# Side-chain changes in a minibinder against a glyoxalase-like protein

The binder covered a strand and its neighbouring loops on a glyoxalase-like domain containing protein from Sporomusaceae, a surface where aromatic side chains lay among serines and charged residues. All structures and binding effects described here were computed rather than measured, and could be mistaken.

Target sequence: MENKIKYVYSTLLAKEWRNLANFYIDVFQCRPRSSEFYFSGKWLDELTRLEDAGINGIQLILPGYEDGPTIEIISYDQTSLRKHDIIPNLQGVTSLVFHVDSVDNILQKALGYGGQQFGATVTETLDNLGKFTAVYIRDPEGNIIEVVQFVK

Starting binder, 81 residues: MKKYEIKLTFKDGDVMILWPILNDEERKRLSDAHNSGDVKLFMDVLREIQKDFVVDLVYAKAKKQDGKKENVKIIFKLSSR

Co-folded model of the target and the binder:
């Protein structure tokens, strides 16, 4: 018997989950897929190997999908804070990537909603793909996002 | 549409809270089900109105507990959030 597998969501853990969720809604047109929720209990403690775990957050549907994968944005009652900035060559899961119509437009929106430009905007001409423009940014929690545009 | 609070408290100490945004028809359906005292009916209606993974998780937990009546208390009210 084959095991059926489906990708459902990835989770961003945030200090300020509502602020982070609003960033993805306002900048990247994510849409609420769930109500805001709070969960706690022994099952969660066992699942996570934490004591008195509690999570608060929301699921957002990613842009370009009607009923596709979501991004879950949550905080724990006791969130453990990282000690070092995320940088692109740090081992682990490091970035999200969004294809957009205008990198400059998204960058300006991101700056206005608490994001930061991380690297330079670069443009290259690619055979059969046209013009490629990309920039790395940080969301308000310091996660890396690659914003990419193709113009034909 | 308005934001509501649904709080489920289970006998084992688990807590699940949802803050759905509901129109008047959805609110009335949930309110009627809540007033009936029928937890299964409430959860069935909620799942029909709010089709997402978070509600599916709440439904599964409530269903597991519903085999032992009065294992879950539900509060349903307008949210102040």
């Amino acid at each position: 018997m084959e095991n059926k597998i489906k990708y459902v969501y990835s989770t961003l853990l945030a200090k300020e989950w509502r602020n982070l969720a609003n960033f993805y809604i306002d900048v990247f047109q994510c849409r609420p897929r769930s109500s805001e929720f709070y969960f706690s209990g022994k099952w969660l403690d066992e699942l996570t190997r934490l004591e008195d775990a509690g999570i608060n957050g929301i699921q957002l549907i990613l842009p370009g999908y009607e009923d596709g994968p979501t991004i879950e944005i949550i905080s724990y009652d006791q969130t453990s804070l990282r000690k070092h900035d995320i940088i692109p060559n740090l081992q682990g899961v490091t970035s999200l990537v969004f294809h957009v119509d205008s990198v400059d437009n998204i960058l300006q929106k991101a700056l206005g909603y608490g994001g930061q430009q991380f690297g330079a905007t670069v443009t290259e001409t690619l055979d059969n793909l046209g013009k490629f423009t990309a920039v790395y940014i940080r969301d308000p929690e310091g996660n890396i996002i690659e914003v990419v545009q193709f113009v034909k | 549409m308005k934001k509501y609070e649904i709080k489920l408290t289970f006998k084992d100490g688990d807590v699940m809270i949802l803050w759905p945004i509901l129109n008047d028809e959805e609110r009335k359906r949930l309110s009627d089900a809540h007033n009936s005292g029928d937890v299964k009916l409430f959860m069935d209606v909620l799942r029909e109105i709010q089709k997402d993974f978070v509600v599916d998780l709440v439904y599964a937990k409530a269903k597991k507990q519903d085999g032992k009546k009065e294992n879950v208390k539900i509060i349903f009210k307008l949210s102040s959030r």

Each step altered the parent sequence, the best design up to that point, and changes were carried forward only if predicted binding improved.

## 1. P20S and Q50E

The P20S/Q50E variant was predicted to bind far more weakly than the parent sequence. In the binder's loops, Pro20 had grazed the target's Ser35 and Gln50 had hydrogen-bonded to it. The variant could not be placed reliably, leaving the cause open, although losing proline may have loosened its loop.

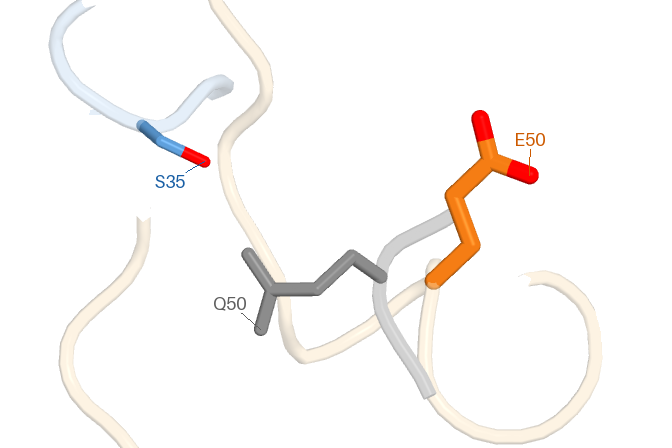
Q50E beside Ser35, with the variant laid onto the earlier pose (old side chain gray, new orange, target residues blue). These views use one predicted model apiece and draw its polar contacts as dashes; the text goes by what most predictions agree on, which may be fewer bonds.

## 2. V15Y and D52H

Scored against the parent sequence, V15Y/D52H had worse predicted binding. The backbone of Val15, in the binder's second strand, had bonded to the target's Ser40, while the loop residue Asp52 lay against the target's Arg33 and Ser34. Both replacements were bulkier, but no dependable pose showed whether either crowded the interface.

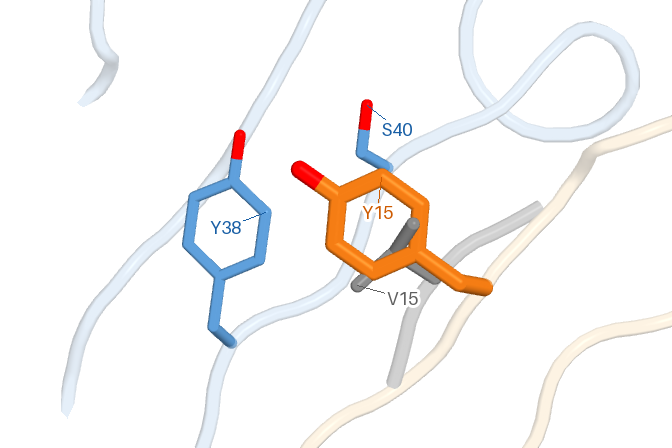
V15Y with the target's Tyr38 and Ser40.

## 3. V54L and R81W

V54L with R81W was likely a setback. Val54, in the binder's third helix, had touched the target's Ser34, Phe37 and Phe39; leucine kept both rings but exchanged Ser34 for Gln59, perhaps fitting less well than compact valine. Trp81 removed a positive charge near the target's Arg18 but only brushed that residue. The binder's Leu18 also reached the target's Phe39.

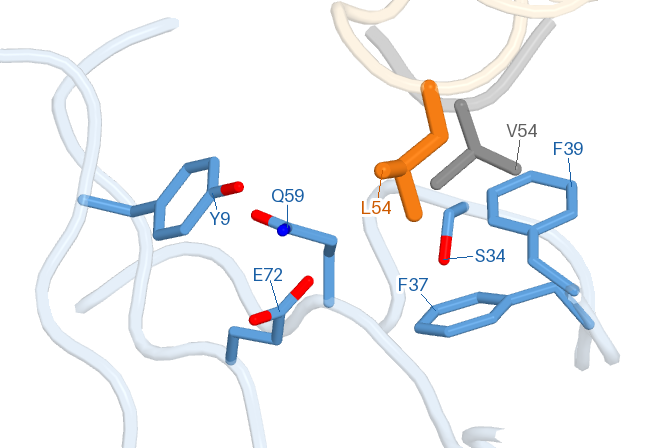
V54L with the target's Ser34, Phe37, Phe39 and Gln59.

## 4. I17V and R81H

The I17V/R81H variant was expected to bind about as well as the parent sequence, which was retained. Like isoleucine, Val17 rested on the target's Tyr38 and bonded to its backbone, consistent with both being β-branched residues suited to strands. His81 made no lasting contact, so removing the like charge near the target's Arg18 brought no evident benefit.

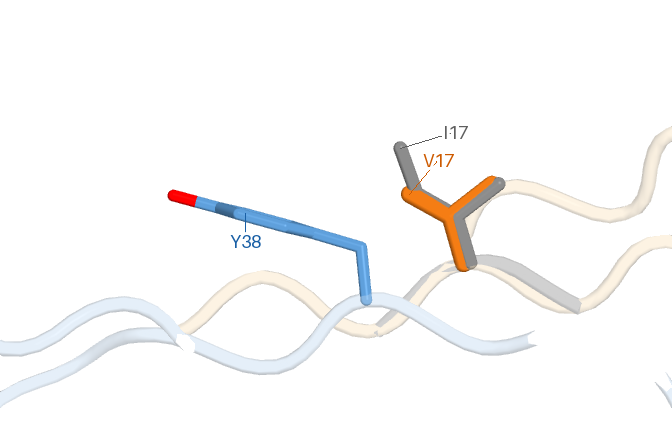
I17V with the target's Tyr38.

## 5. M16Y and I17L

Predicted binding was judged much worse for M16Y with I17L. In the binder's strand, Met16 had lain against the target's Phe39 and Trp43, and Ile17 against Tyr38. No reliable complex emerged; a rigid ring may have fitted poorly where flexible methionine could adapt to two aromatic neighbours.

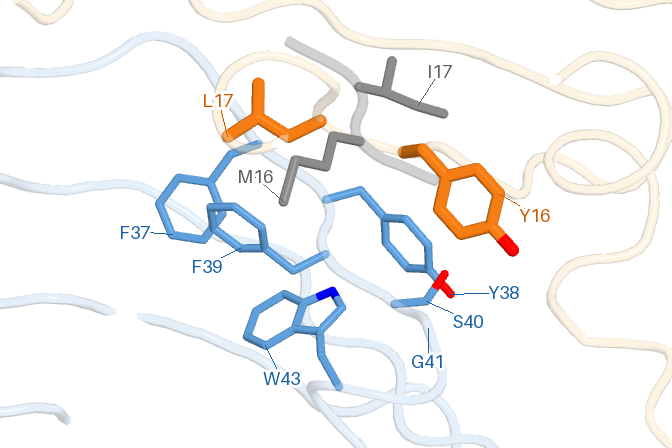
M16Y and I17L with the target's Tyr38, Phe39 and Trp43.

## 6. I17L and P20V

I17L with P20V was predicted to be a setback. Leu17 preserved the backbone bond and packing with the target's Tyr38, Val20 still skimmed the target's Ser35, and the binder's Asp52 gained hydrogen bonds to that serine. These contacts did not explain the decline.

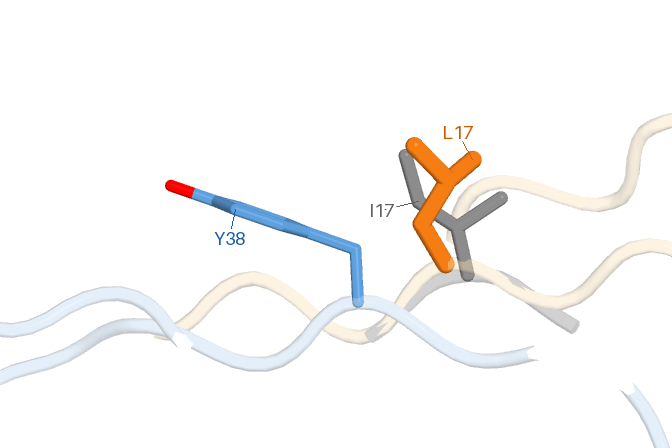
I17L with the target's Tyr38.

## 7. D14N and I17Y

The D14N/I17Y variant bound far more weakly in the prediction. Asp14, in the binder's strand, had touched the target's Gly41 and Trp43 and hydrogen-bonded to the backbone of Lys42. Tyrosine at 17 may have been too large beside the target's Tyr38, but the pose was too uncertain to tell.

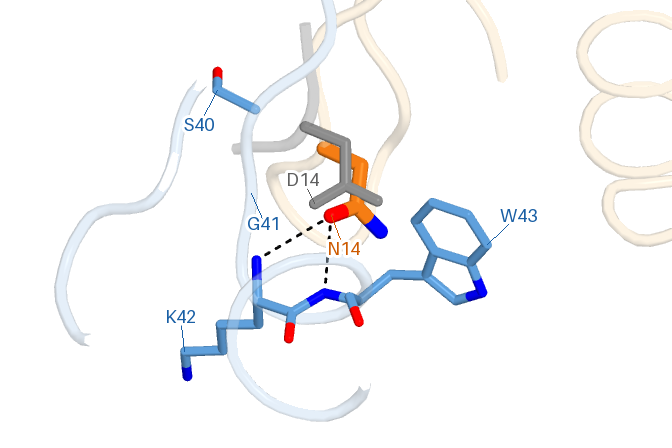
D14N with the target's Gly41, Lys42 and Trp43.

## 8. Q50Y and V54H

Against the parent sequence, the computed binding of Q50Y/V54H was worse. Tyr50 leaned on the target's Ser35 and bonded to its backbone instead of its side chain. His54, like leucine earlier, touched the target's Phe37, Phe39 and Gln59 but lost Ser34, again suggesting that a larger residue sat less well there.

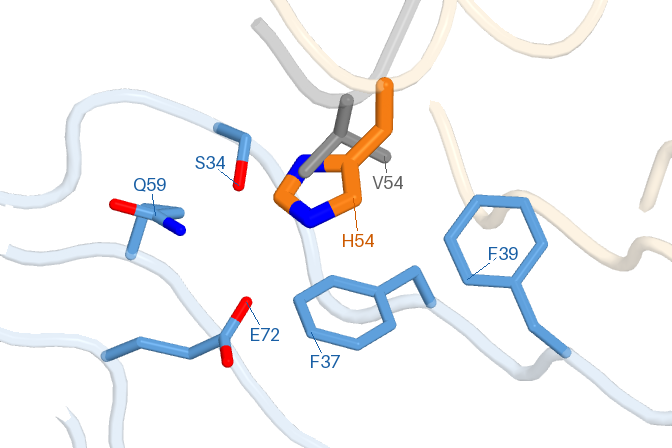
V54H with the target's Ser34, Phe37, Phe39 and Gln59.

## 9. D14S and P20D

D14S with P20D was likely a severe setback. With no credible pose, the fate of the former contacts, Asp14 with the target's Gly41 to Trp43 and Pro20 with Ser35, was unknown. Every variant lacking this proline had so far fared worse, hinting that its ring shaped the loop.

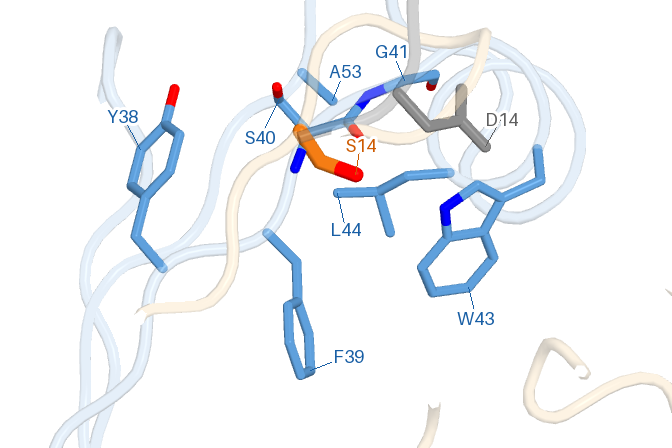
D14S with the target's Ser40, Gly41 and Trp43, the variant laid onto the earlier pose.

## 10. V15F and L57R

The V15F/L57R variant and the parent sequence were predicted to bind about equally, so neither change was kept. Phe15 retained the backbone bond to the target's Ser40 and added packing there and on Tyr38. In the helix, Arg57 touched the target's Phe39 as leucine had, presumably through its aliphatic stem, and hydrogen-bonded to Tyr9. The extra contacts yielded no net gain.

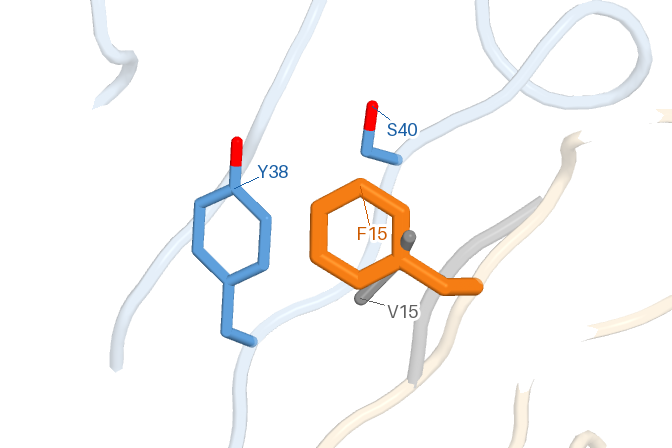
V15F with the target's Tyr38 and Ser40.

## 11. M16W and I17D

When M16W/I17D was assessed, its predicted binding was far worse, and its position on the target was unresolved. Tryptophan demanded more room than methionine beside the target's Phe39 and Trp43, while aspartate, a poor strand former, replaced the hydrophobic partner of Tyr38. Either could have disrupted the strand pairing.

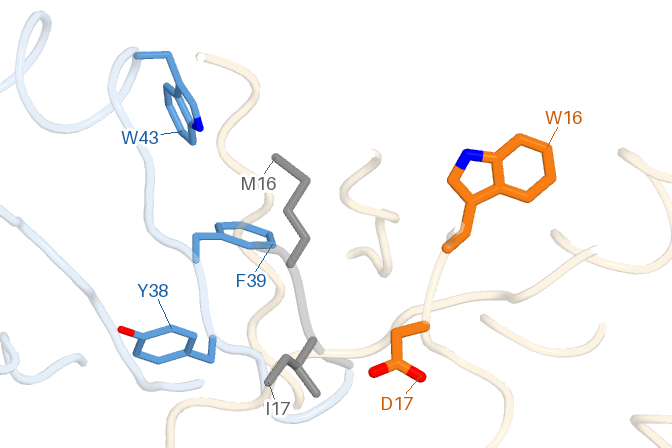
M16W and I17D with the target's Tyr38, Phe39 and Trp43, the variant laid onto the earlier pose.

## 12. D14N and V15L

D14N with V15L was predicted to be a large setback. Both changes were chemically modest, but fell where the binder's strand had hydrogen-bonded to the target's Ser40 and Lys42. No trustworthy pose was available to explain the loss.

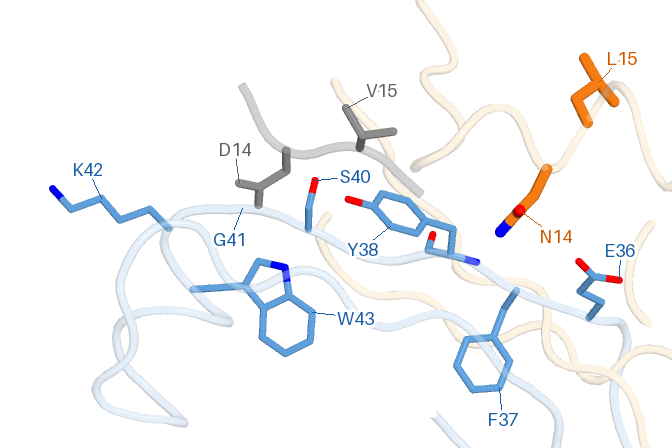
D14N and V15L with the target's Ser40, Gly41, Lys42 and Trp43, the variant laid onto the earlier pose.

## 13. L18R and V54I

The L18R/V54I variant was expected to bind much more weakly than the parent sequence. The binder's Leu18 and Val54 had both rested on the target's Phe37, from strand and helix respectively. The variant had no settled pose, but a charge in this hydrophobic cluster was a plausible cause, as was added bulk at 54.

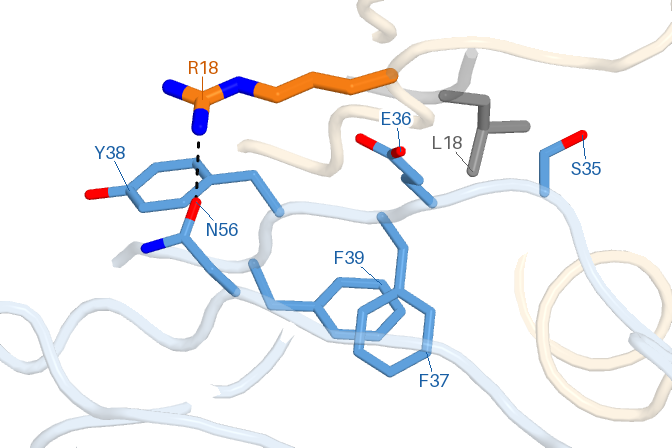
L18R with the target's Phe37 and Phe39.

## 14. I21Y and K61Y

Scored against the parent sequence, I21Y/K61Y had better predicted binding, and both changes were carried forward. Neither original residue had consistently touched the target, nor did Tyr21 in its loop. Tyr61, however, packed against the target's Trp43 from the third helix. This aromatic contact was the likelier source of the gain, though it was not tested alone.

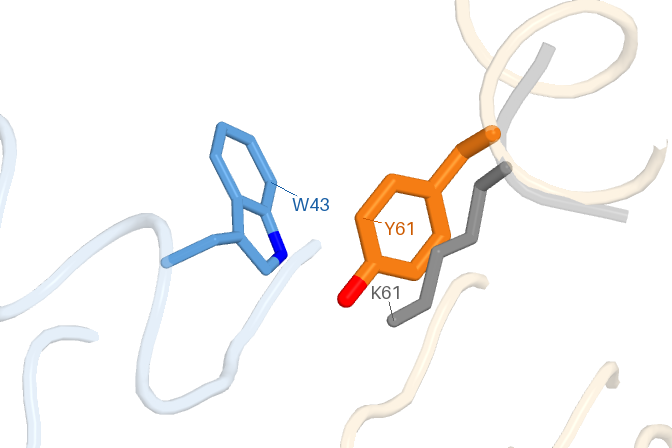
K61Y with the target's Trp43.

## 15. D52S and R81A

D52S with R81A was likely a wash, and was not retained. Ser52 lay against the target's Arg33 and Ser34 as aspartate had, suggesting that charge was dispensable there. Ala81 gave up both a salt bridge to the target's Glu36 and a like-charge approach to Arg18, effects that may have cancelled.

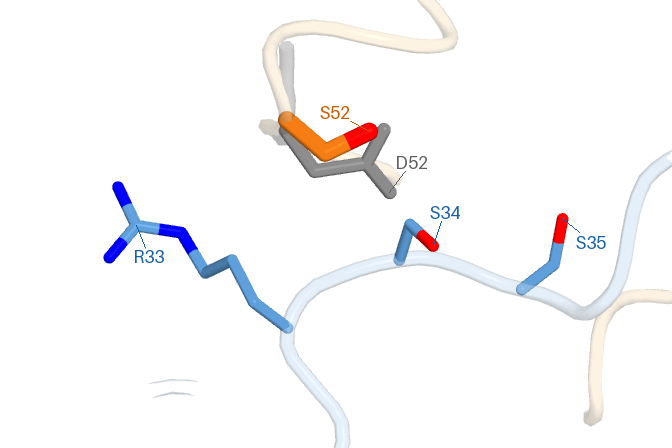
D52S with the target's Arg33 and Ser34.

## 16. D14A and I75E

The D14A/I75E variant was predicted to bind more tightly and became the parent sequence. Ala14 lost the hydrogen bond to the target's Lys42 and only lightly touched Ser40, Gly41 and Trp43. Position 75, in the third strand, made no sustained contact before or after. The contacts did not account for the gain, but showed that Asp14's bond was dispensable in the model.

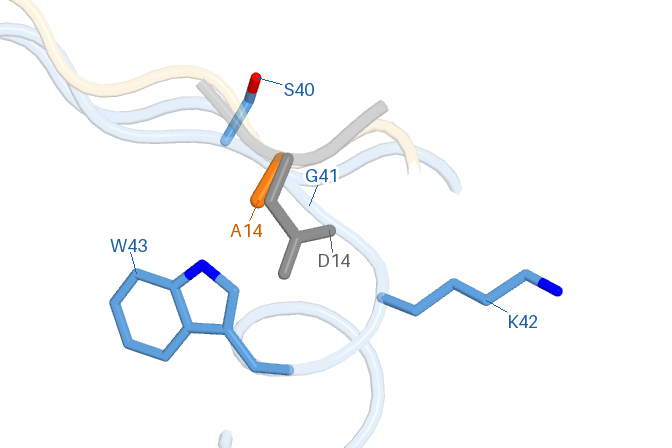
D14A with the target's Ser40, Gly41, Lys42 and Trp43.

## 17. L18E and P20H

The computed binding of L18E/P20H was judged far worse, with no convincing pose. Glutamate replaced the leucine that had covered the target's Phe37, and histidine the proline near Ser35. Both charges tried at binder position 18 had now accompanied large losses, suggesting a need for a nonpolar residue.

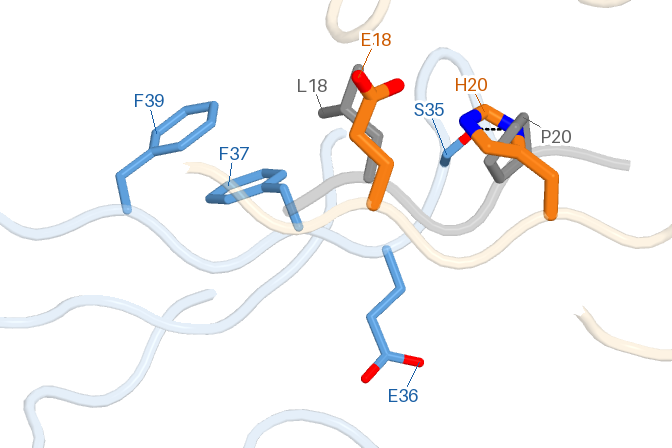
L18E and P20H with the target's Ser35 and Phe37.

## 18. Q50E and D52S

Q50E with D52S was likely an improvement, and both were kept. Gln50 had no stable contact in this parent sequence, whereas Glu50 packed on the target's Ser34 and Ser35 and bonded to the latter's backbone and side chain, as suits a carboxylate. Ser52 touched the target's Arg33 as well as Ser34. Elsewhere, the binder's Lys51 lost its bond to the target's Arg33, and Arg81 its interactions with Arg18 and Glu36.

Since D52S had appeared in a neutral pair, Glu50 may have supplied the gain. That would implicate P20S in step 1, although the backgrounds differed.

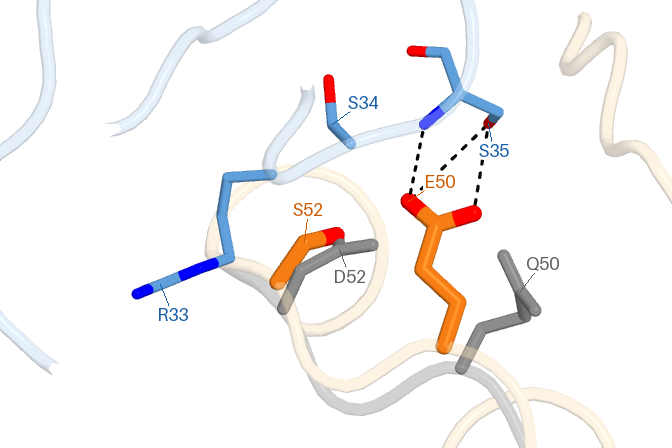
Q50E and D52S with the target's Arg33, Ser34 and Ser35.

## 19. V15Y and F53L

The V15Y/F53L variant was predicted to bind far more weakly and was discarded. Tyr15 packed on the target's Tyr38 and bonded to its backbone instead of Ser40's, suggesting that the strand had slipped out of register. In the helix, Leu53 kept phenylalanine's contact with the target's Tyr9 but lost Val8. The binder's Lys3 no longer approached the target's Arg18.

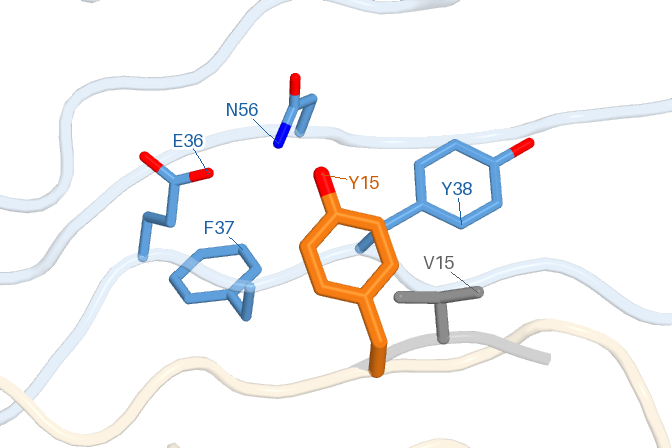
V15Y with the target's Glu36, Phe37 and Tyr38, the old binder laid onto the new pose.

## The final design and the preferences of the target

The best design came from step 18 and carried D14A, I21Y, Q50E, D52S, K61Y and I75E. Its interface was confidently modelled, and its predicted binding was far better than that of the starting binder.

Final sequence: MKKYEIKLTFKDGAVMILWPYLNDEERKRLSDAHNSGDVKLFMDVLREIEKSFVVDLVYAYAKKQDGKKENVKIEFKLSSR

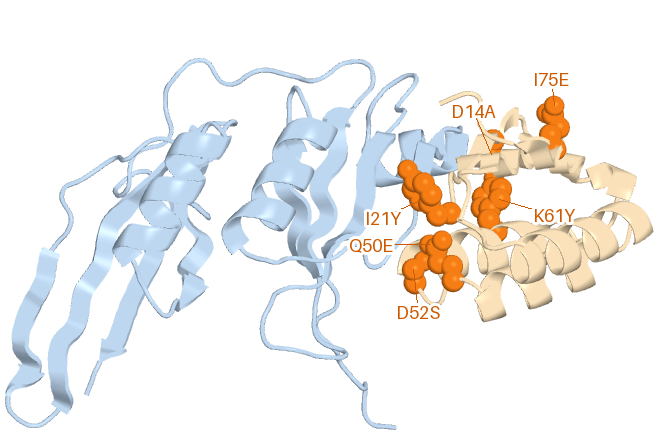
The final complex, with the target pale blue, the binder pale orange and the side chains that differ from the start as orange spheres.

The predictions favored a binder strand held in register, with Val15, Ile17 and the adjoining Trp19 bonded to the backbone of the target's Ser40, Tyr38 and Glu36. Around it they favored hydrophobic cover for the target's aromatic residues: flexible Met16 against Phe39 and Trp43, β-branched Ile17 or Val17 against Tyr38, and Leu18 against Phe37. The helix supplied compact Val54 on Phe37 and Phe39, Leu57 and Val58 on Phe39, Phe53 on Val8 and Tyr9, and aromatic Tyr61 on Trp43. At the polar edge, the preferred binder had Glu50 accepting hydrogen bonds from the target's Ser35, a small Ser52 beside Arg33 and Ser34, and Lys3 paired with Glu36.

The predictions disfavored variants with tyrosine at binder position 15, a ring at 16, a charge at 17 or 18, anything larger than valine at 54, or no proline at 20. Because changes always came in pairs, these preferences remained inferences rather than isolated effects.